# A minibinder against the flagellar chaperone FliS

The target was the bacterial flagellar secretion chaperone FliS: MNPRLSDTQSRAQRAYQESRIRGADPQELLAILYEGLLQSVRDGQHALREQRWEDAQLALSKARRIVTYLSNSLREEGGEITKQLRPLYAFCFENIGRASLEQAPGLLDGVIKVVGELSGAWAAIARDGQPSPAHAPDTHSP

The starting design was a minibinder of 92 residues: MSEEEKKEFEEFLKTEKEYYKKLLKEIEEELEKNPEKKKKYEKEIEKAKKAIEEEIEKLKEEGGKFSALLFILDSGKLDKAEVILAKIKREN

Predicted structure:
Amino acid sequence: MNPRLSDTQSRAQRAYQESRIRGADPQELLAILYEGLLQSVRDGQHALREQRWEDAQLALSKARRIVTYLSNSLREEGGEITKQLRPLYAFCFENIGRASLEQAPGLLDGVIKVVGELSGAWAAIARDGQPSPAHAPDTHSP
Amino acid sequence: MSEEEKKEFEEFLKTEKEYYKKLLKEIEEELEKNPEKKKKYEKEIEKAKKAIEEEIEKLKEEGGKFSALLFILDSGKLDKAEVILAKIKREN
Repeated sequence: MNPRLSDTQSRAQRAYQESRIRGADPQELLAILYEGLLQSVRDGQHALREQRWEDAQLALSKARRIVTYLSNSLREEGGEITKQLRPLYAFCFENIGRASLEQAPGLLDGVIKVVGELSGAWAAIARDGQPSPAHAPDTHSP
Repeated sequence: MSEEEKKEFEEFLKTEKEYYKKLLKEIEEELEKNPEKKKKYEKEIEKAKKAIEEEIEKLKEEGGKFSALLFILDSGKLDKAEVILAKIKREN
């Protein structure tokens, strides 16, 4: 993985992300967030194992922000699914922070597993044409 | 935005503000352990504080999911505060 892009490449990548977000429906936005989260956790884990502390911190900080957004977007009245997701996001948040603070990449194994399983579950729901039942409807209306 | 989406966006902003407030406080505490490093990081810390304030204010003014998502997915000036803290802790 190339953890650093040139300034020009970074600007192009961000413009691409902006375009993806601007046109996405709620399920696409959720997928974008999970894609970013999984990649950031893996990048952070890899950087920790290589003792690239700055790169690890940047990646895990991004992972933290994504988990924070996902956790705060859970609907209060989402029922049983929300009750199950809240502790999973809390687990991710805690272990991302601990992995960074303790320089312990192994703590990220569980995070990668949880995020991967949730990503698969959302993909299955998307194939059935249903929006995410646990997260607030997330539209660019208008 | 619905009222629920506005509430969730505001809660996200509040959470991020508290996180960076604690982070900056932790940086100051680590620098008290090694006062000579205060000058080494003084400019970087001040730039990070300003960047945090400006970005949070932009999110409040623009308001909404699009701005929050760009903030989340963009690696930016706010990550530098975390990098600064990590450097200080490693040197202490």

The site was mostly helical. On the target, Ile21, Leu29, Leu33, Ile66 and Tyr69 offered a hydrophobic patch, with the basic Lys62, Arg64 and Arg65 nearby. The binder laid helix 3 on that patch, while helix 1 ran past the target's Arg64 and Thr68, and helix 4 past its Trp53, Glu54 and Gln57.

Every structure and binding effect here came from computation, and none was measured at the bench. Each variant was built on the running best and compared with it.

## The flanking helices

We begin with two replacements in the binder, tyrosine 19 to lysine and arginine 90 to lysine. Predicted affinity fell sharply. Tyr19, in helix 1, had rested against the target's Arg64, and Arg90, in helix 4, against its Trp53, but the variant could not be placed reliably. Trading a ring for a positive charge beside an arginine may have hurt, although the pair left the blame unassigned.

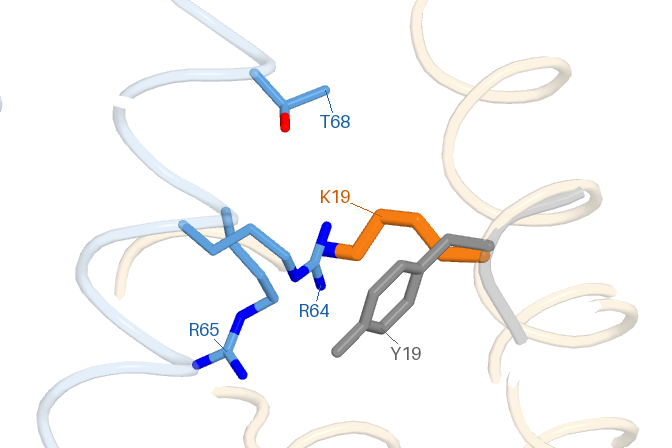
Tyrosine 19 to lysine, overlaid on the earlier pose, with the old side chain gray, the new one orange and the target's Arg64, Arg65 and Thr68 blue. Dashes in these pictures mark polar contacts in a single prediction; only those that persist from model to model count as bonds in the text.

Next came lysine 87 to proline, and predicted affinity dropped steeply. The binder's Lys87 had formed a salt bridge with the target's Glu54, and without it no dependable pose emerged. Proline lacks both the charge and a backbone amide hydrogen, so it probably also disrupted helix 4.

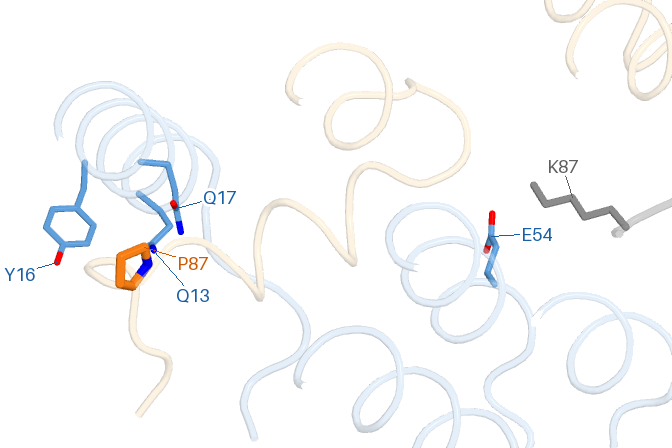
Lysine 87 to proline, overlaid on the earlier pose, with the target's Gln13, Tyr16, Gln17 and Glu54.

Another variant combined lysine 80 to glutamine with glutamate 82 to proline. Predicted affinity rose, and this became the running best. Binder position 80 made no lasting contact either way. Glu82 had hydrogen-bonded to the target's Ser61 and paired with its Arg64, whereas proline only grazed Gln57 and Ser61. Meanwhile, the binder's Ile72 and Leu73 reached the target's Leu33. Proline is more easily accommodated near the start of a helix, as here, and the binder may have settled more closely, but neither replacement was tested alone.

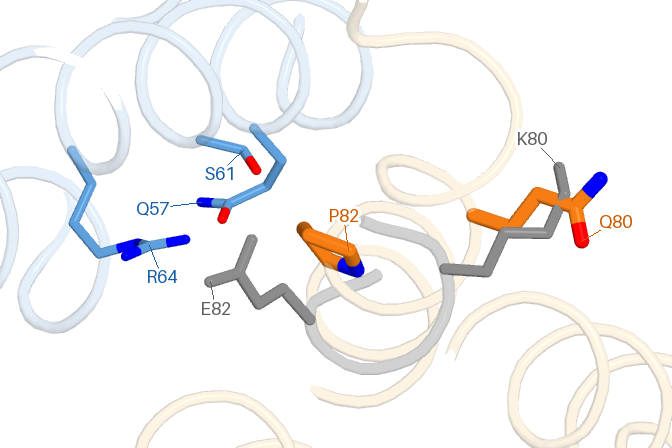
Glutamate 82 to proline and lysine 80 to glutamine, with the target's Gln57, Ser61 and Arg64.

Glutamate 5 to phenylalanine, in helix 1, left predicted affinity about level. It removed a negative charge near the target's Asp138, but the ring found no steady partner, and the binder's Ala68 and Ile72 lost some packing. The running best stayed as it was.

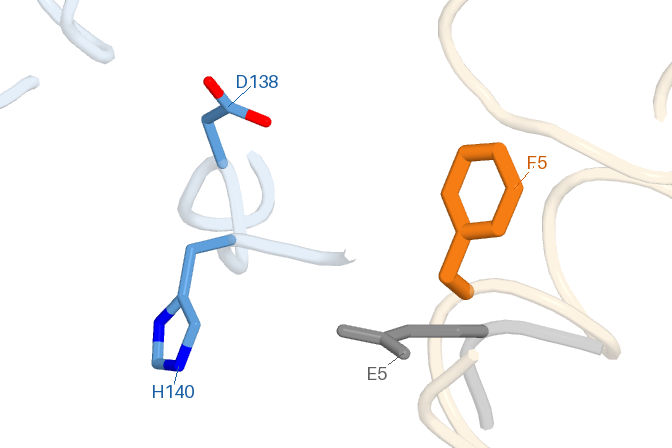
Glutamate 5 to phenylalanine, with the target's Asp138 and His140.

## Helix 3 and its surroundings

With tyrosine 20 to glutamine and isoleucine 72 to tryptophan, predicted affinity fell a long way. The binder's Tyr20 had hydrogen-bonded to the target's Arg64, which glutamine did not. Ile72 had nestled among the target's Leu33, Arg65, Ile66 and Tyr69, but tryptophan kept only Arg65. The pose shifted, and new polar contacts did not compensate. The large ring may not have fitted, though the lost tyrosine could also have mattered.

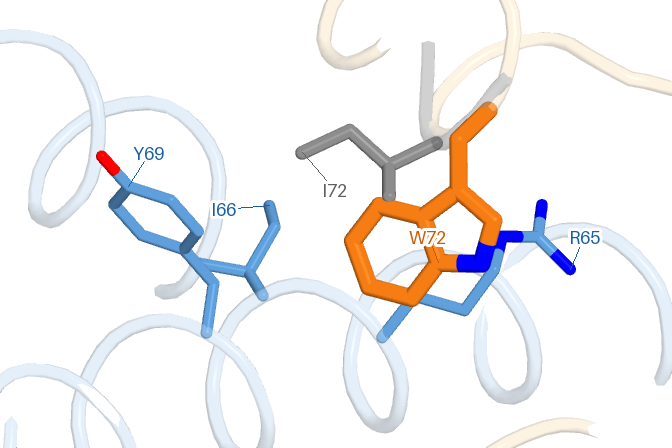
Isoleucine 72 to tryptophan, with the old binder overlaid on the new pose beside the target's Arg65, Ile66 and Tyr69.

Tyrosine 19 to glutamine, on its own, brought a large fall in predicted affinity. The binder's ring had lain against the target's Arg64, and the variant had no trustworthy pose. Since glutamine is neutral, charge repulsion could not be the whole story at this position. The likelier requirement was a broad aromatic face for the arginine to lie on.

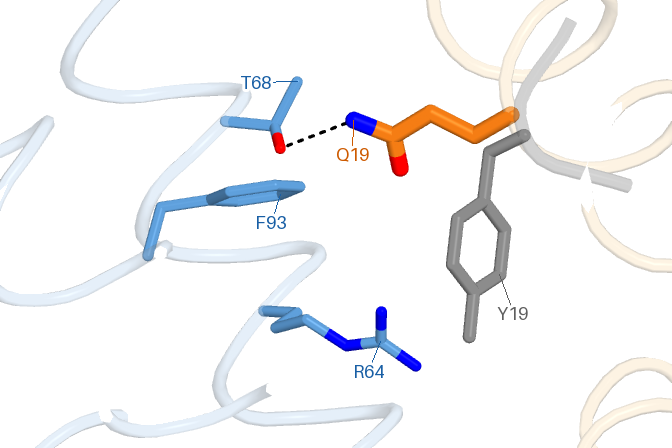
Tyrosine 19 to glutamine, with the target's Arg64, Thr68 and Phe93.

Then came isoleucine 72 to phenylalanine with lysine 89 to tryptophan. Predicted affinity plunged. The binder's Lys89 had only brushed the target's Leu101, while Ile72 sat within the hydrophobic patch. No reliable pose remained to inspect, but crowding at 72 was again a plausible cause.

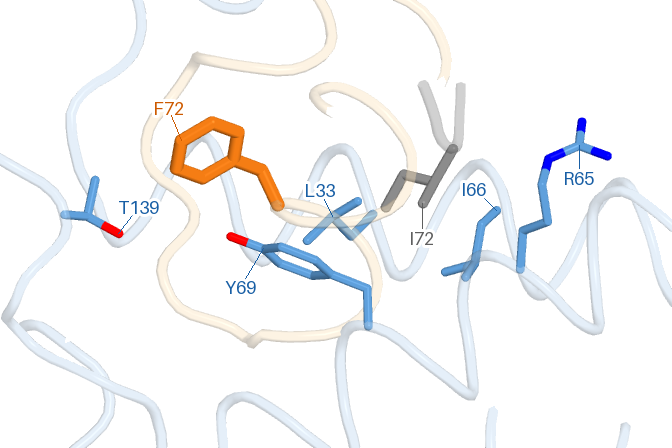
Isoleucine 72 to phenylalanine, overlaid on the earlier pose, with the target's Leu33, Arg65, Ile66 and Tyr69.

Leucine 70 to lysine together with serine 75 to glutamate raised predicted affinity, and both were carried forward. The binder's Lys70 lay against the target's Glu18, as leucine had. In the loop after helix 3, Ser75 had scarcely touched the target, whereas Glu75 formed a salt bridge with its Lys62. The binder's Ile72 also gained a backbone hydrogen bond to the target's Arg65, although some hydrophobic packing was lost. Both new charges complemented their neighbours, so either could have contributed.

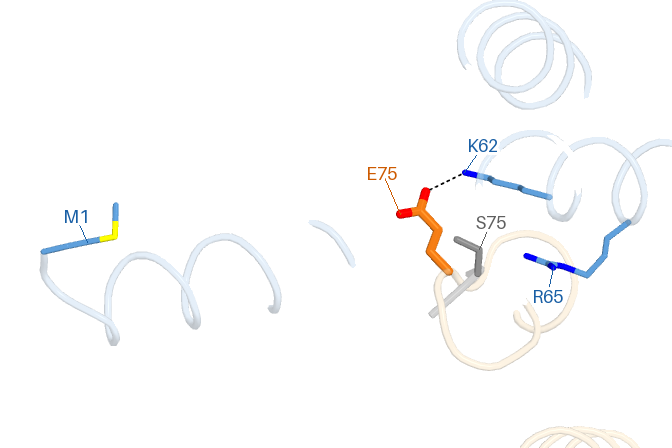
Serine 75 to glutamate, with the target's Met1, Lys62 and Arg65.

When lysine 65 to leucine was paired with arginine 90 to tyrosine, predicted affinity fell. The binder's Lys65 had skimmed the target's Leu29 and Tyr69, and leucine packed against that tyrosine. Binder position 90 left the target's Trp53 for Gln103 and a hydrogen bond to the Leu101 backbone. These new contacts brought no net benefit.

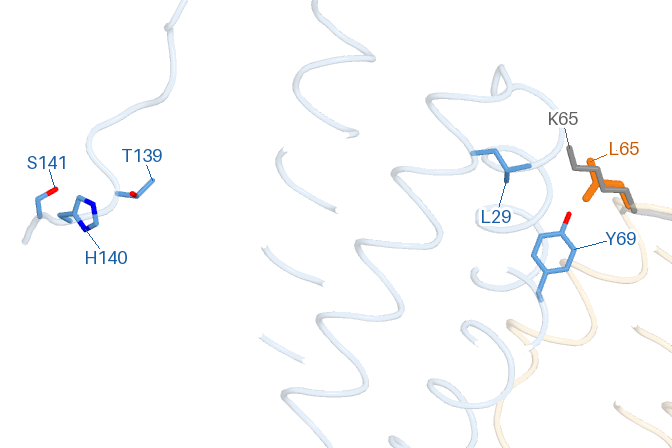
Lysine 65 to leucine, with the target's Leu29, Tyr69, Thr139 and His140.

Isoleucine 72 to leucine merely moved a branch in the side chain, yet predicted affinity fell heavily. Leucine still touched the target's Arg65, Ile66 and Tyr69, but the backbone hydrogen bond to Arg65 disappeared. The binder's Leu73 exchanged the target's Ile66 for Ile21, and its Glu75 lost the salt bridge to Lys62. Isoleucine's exact shape apparently helped position the residues that followed it.

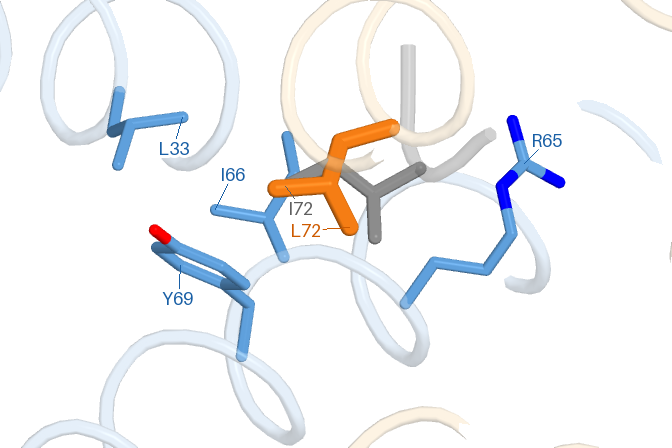
Isoleucine 72 to leucine, with the target's Leu33, Arg65, Ile66 and Tyr69.

The reverse swap nearby, leucine 69 to isoleucine, made little difference to predicted affinity and was not kept. Both side chains met the target's Ile21, Leu29, Leu33 and Tyr69, and the binder's Ile72 and Leu73 regained some packing. This part of the patch seemed less particular about shape.

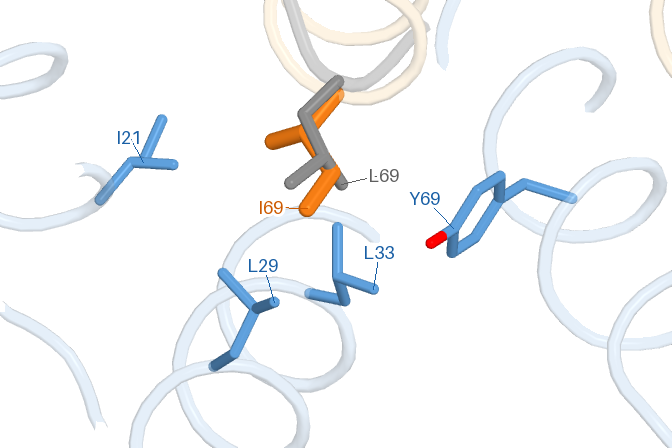
Leucine 69 to isoleucine, with the target's Ile21, Leu29, Leu33 and Tyr69.

Lysine 65 to leucine returned, this time alone, and predicted affinity fell. It could therefore account for the earlier decline without any help from binder position 90. Leucine again turned a glancing contact with the target's Tyr69 into packing, so the contacts did not explain the loss.

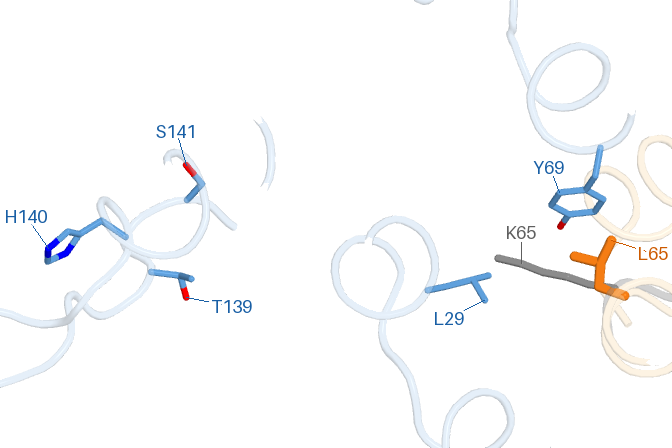
Lysine 65 to leucine, with the target's Leu29, Tyr69, Thr139 and His140.

Lysine 65 to aspartate with lysine 70 to arginine sent predicted affinity far down. The light contacts of the binder's Lys65, and Lys70's contact with the target's Glu18, gave way to an uncertain pose. Arginine preserved a charge while aspartate reversed one. Together with the leucine result, that suggested a preference for positive charge at binder position 65, perhaps because of the target's Asp138, its partner in the starting design.

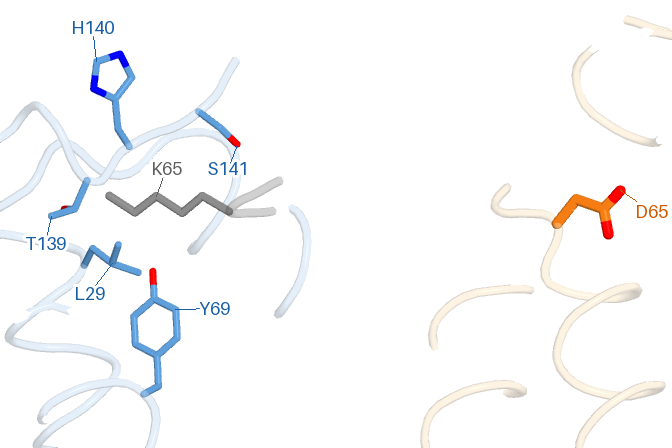
Lysine 65 to aspartate, overlaid on the earlier pose, with the target's Leu29, Tyr69, Thr139 and His140.

## Helix 1 and the hydrophobic patch

Back in helix 1, glutamate 8 to alanine and glutamate 16 to aspartate lowered predicted affinity greatly. The binder's Ala8 packed on the target's Ser73, which glutamate had only grazed. Asp16 kept its charge but lost the salt bridge to the target's Arg64, probably because it was too short. The binder's Tyr20 also let go of that arginine, and its Asp74 lost a backbone hydrogen bond to Arg65.

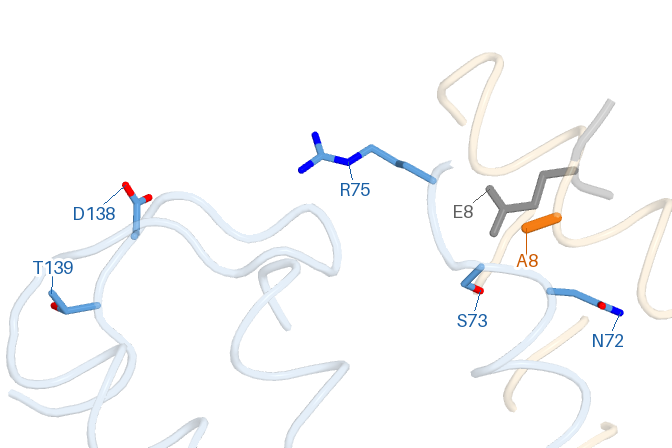
Glutamate 8 to alanine, with the target's Asn72, Ser73 and Arg75.

For leucine 69 to phenylalanine, predicted affinity held roughly steady, so leucine stayed. The ring met the same target residues, Ile21, Leu29, Leu33 and Tyr69, while the binder's Leu73 slipped off Ile66. There appeared to be room for extra bulk here, but no reward for it.

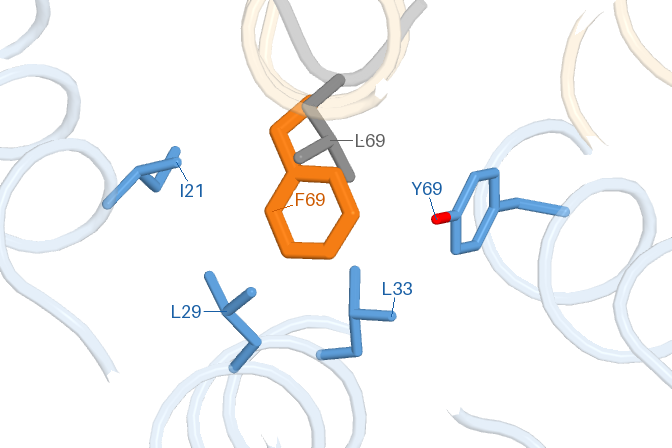
Leucine 69 to phenylalanine, with the target's Ile21, Leu29, Leu33 and Tyr69.

Glutamate 11 to tyrosine and glutamate 16 to tyrosine produced a steep fall in predicted affinity. The binder's Glu11 had hardly reached the target's Asn72, and neither ring found a stable contact. The target's Arg64 again lost both its salt bridge from position 16 and its hydrogen bond from Tyr20. That shared loss pointed to Glu16, although it was never replaced alone.

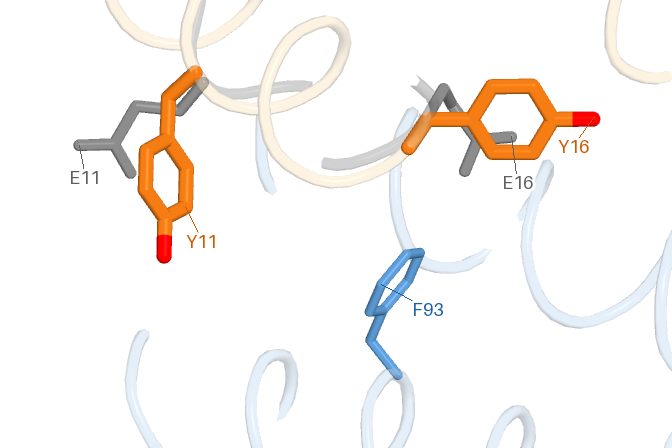
Glutamate 16 to tyrosine and glutamate 11 to tyrosine, with the old binder overlaid on the new pose beside the target's Phe93.

## Around the target's Arg65 and Tyr69

Leucine 78 to phenylalanine, in the loop before helix 4, raised predicted affinity greatly and gave a new running best. Both side chains lay against the target's Arg65, but an aromatic ring offers arginine a flat face and the possibility of a cation–π interaction. The binder's Leu73 also gained a backbone hydrogen bond to the target's Lys62, suggesting that the whole loop sat better.

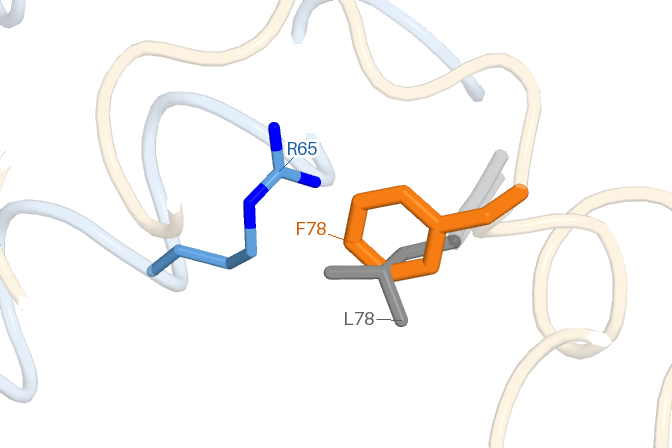
Leucine 78 to phenylalanine, with the target's Arg65.

After phenylalanine 12 to tryptophan and arginine 90 to methionine, predicted affinity was essentially unchanged, and neither was kept. The binder's larger ring held on to the target's Tyr69 and traded Thr68 for Asn72. Methionine packed on the target's Trp53 and Gln103 just as arginine had, suggesting that a long side chain could serve there without a charge.

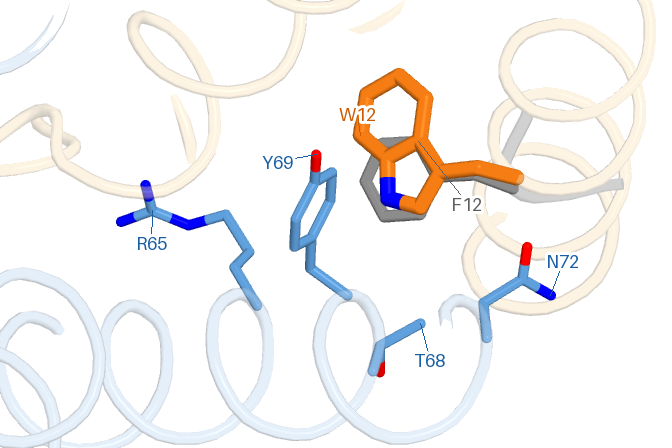
Phenylalanine 12 to tryptophan, with the target's Arg65, Thr68, Tyr69 and Asn72.

With isoleucine 72 to phenylalanine and aspartate 74 to phenylalanine, predicted affinity fell sharply. The binder's Ile72 had packed against the target's Arg65, Ile66 and Tyr69, and Asp74 had made a backbone hydrogen bond to Arg65. The variant had no credible pose. This fitted the other results at 72, though removing an acid from this basic neighbourhood may have added to the loss.

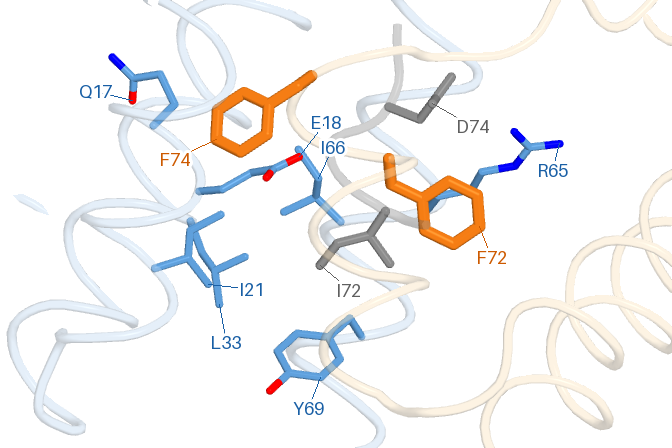
Isoleucine 72 to phenylalanine and aspartate 74 to phenylalanine, overlaid on the earlier pose, with the target's Leu33, Arg65, Ile66 and Tyr69.

## The whole interface

The best design overall carried Lys70, Glu75, Phe78, Gln80 and Pro82. Its predicted affinity was far above that of the start, and its interface was modelled with confidence.

Its sequence was: MSEEEKKEFEEFLKTEKEYYKKLLKEIEEELEKNPEKKKKYEKEIEKAKKAIEEEIEKLKEEGGKFSALKFILDEGKFDQAPVILAKIKREN

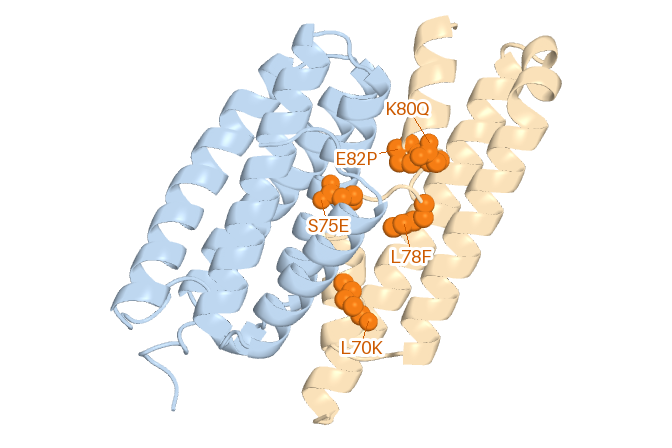
The final complex, with the target pale blue, the binder pale orange and the side chains that differ from the start as orange spheres.

So what did this target want? On the hydrophobic patch, the predictions favored isoleucine specifically at binder position 72, while leucine, isoleucine or phenylalanine all served at 69. Around the target's basic residues, they favored aromatic rings and well-placed acids: Tyr19 and probably Glu16 and Tyr20 for Arg64, Phe78 for Arg65, and probably Glu75 for Lys62. They also favored keeping lysine at binder positions 65 and 87.

The changes to avoid, by these predictions, were reshaping or enlarging Ile72, removing the ring at 19, shortening Glu16 or removing its charge, and putting proline deep within helix 4.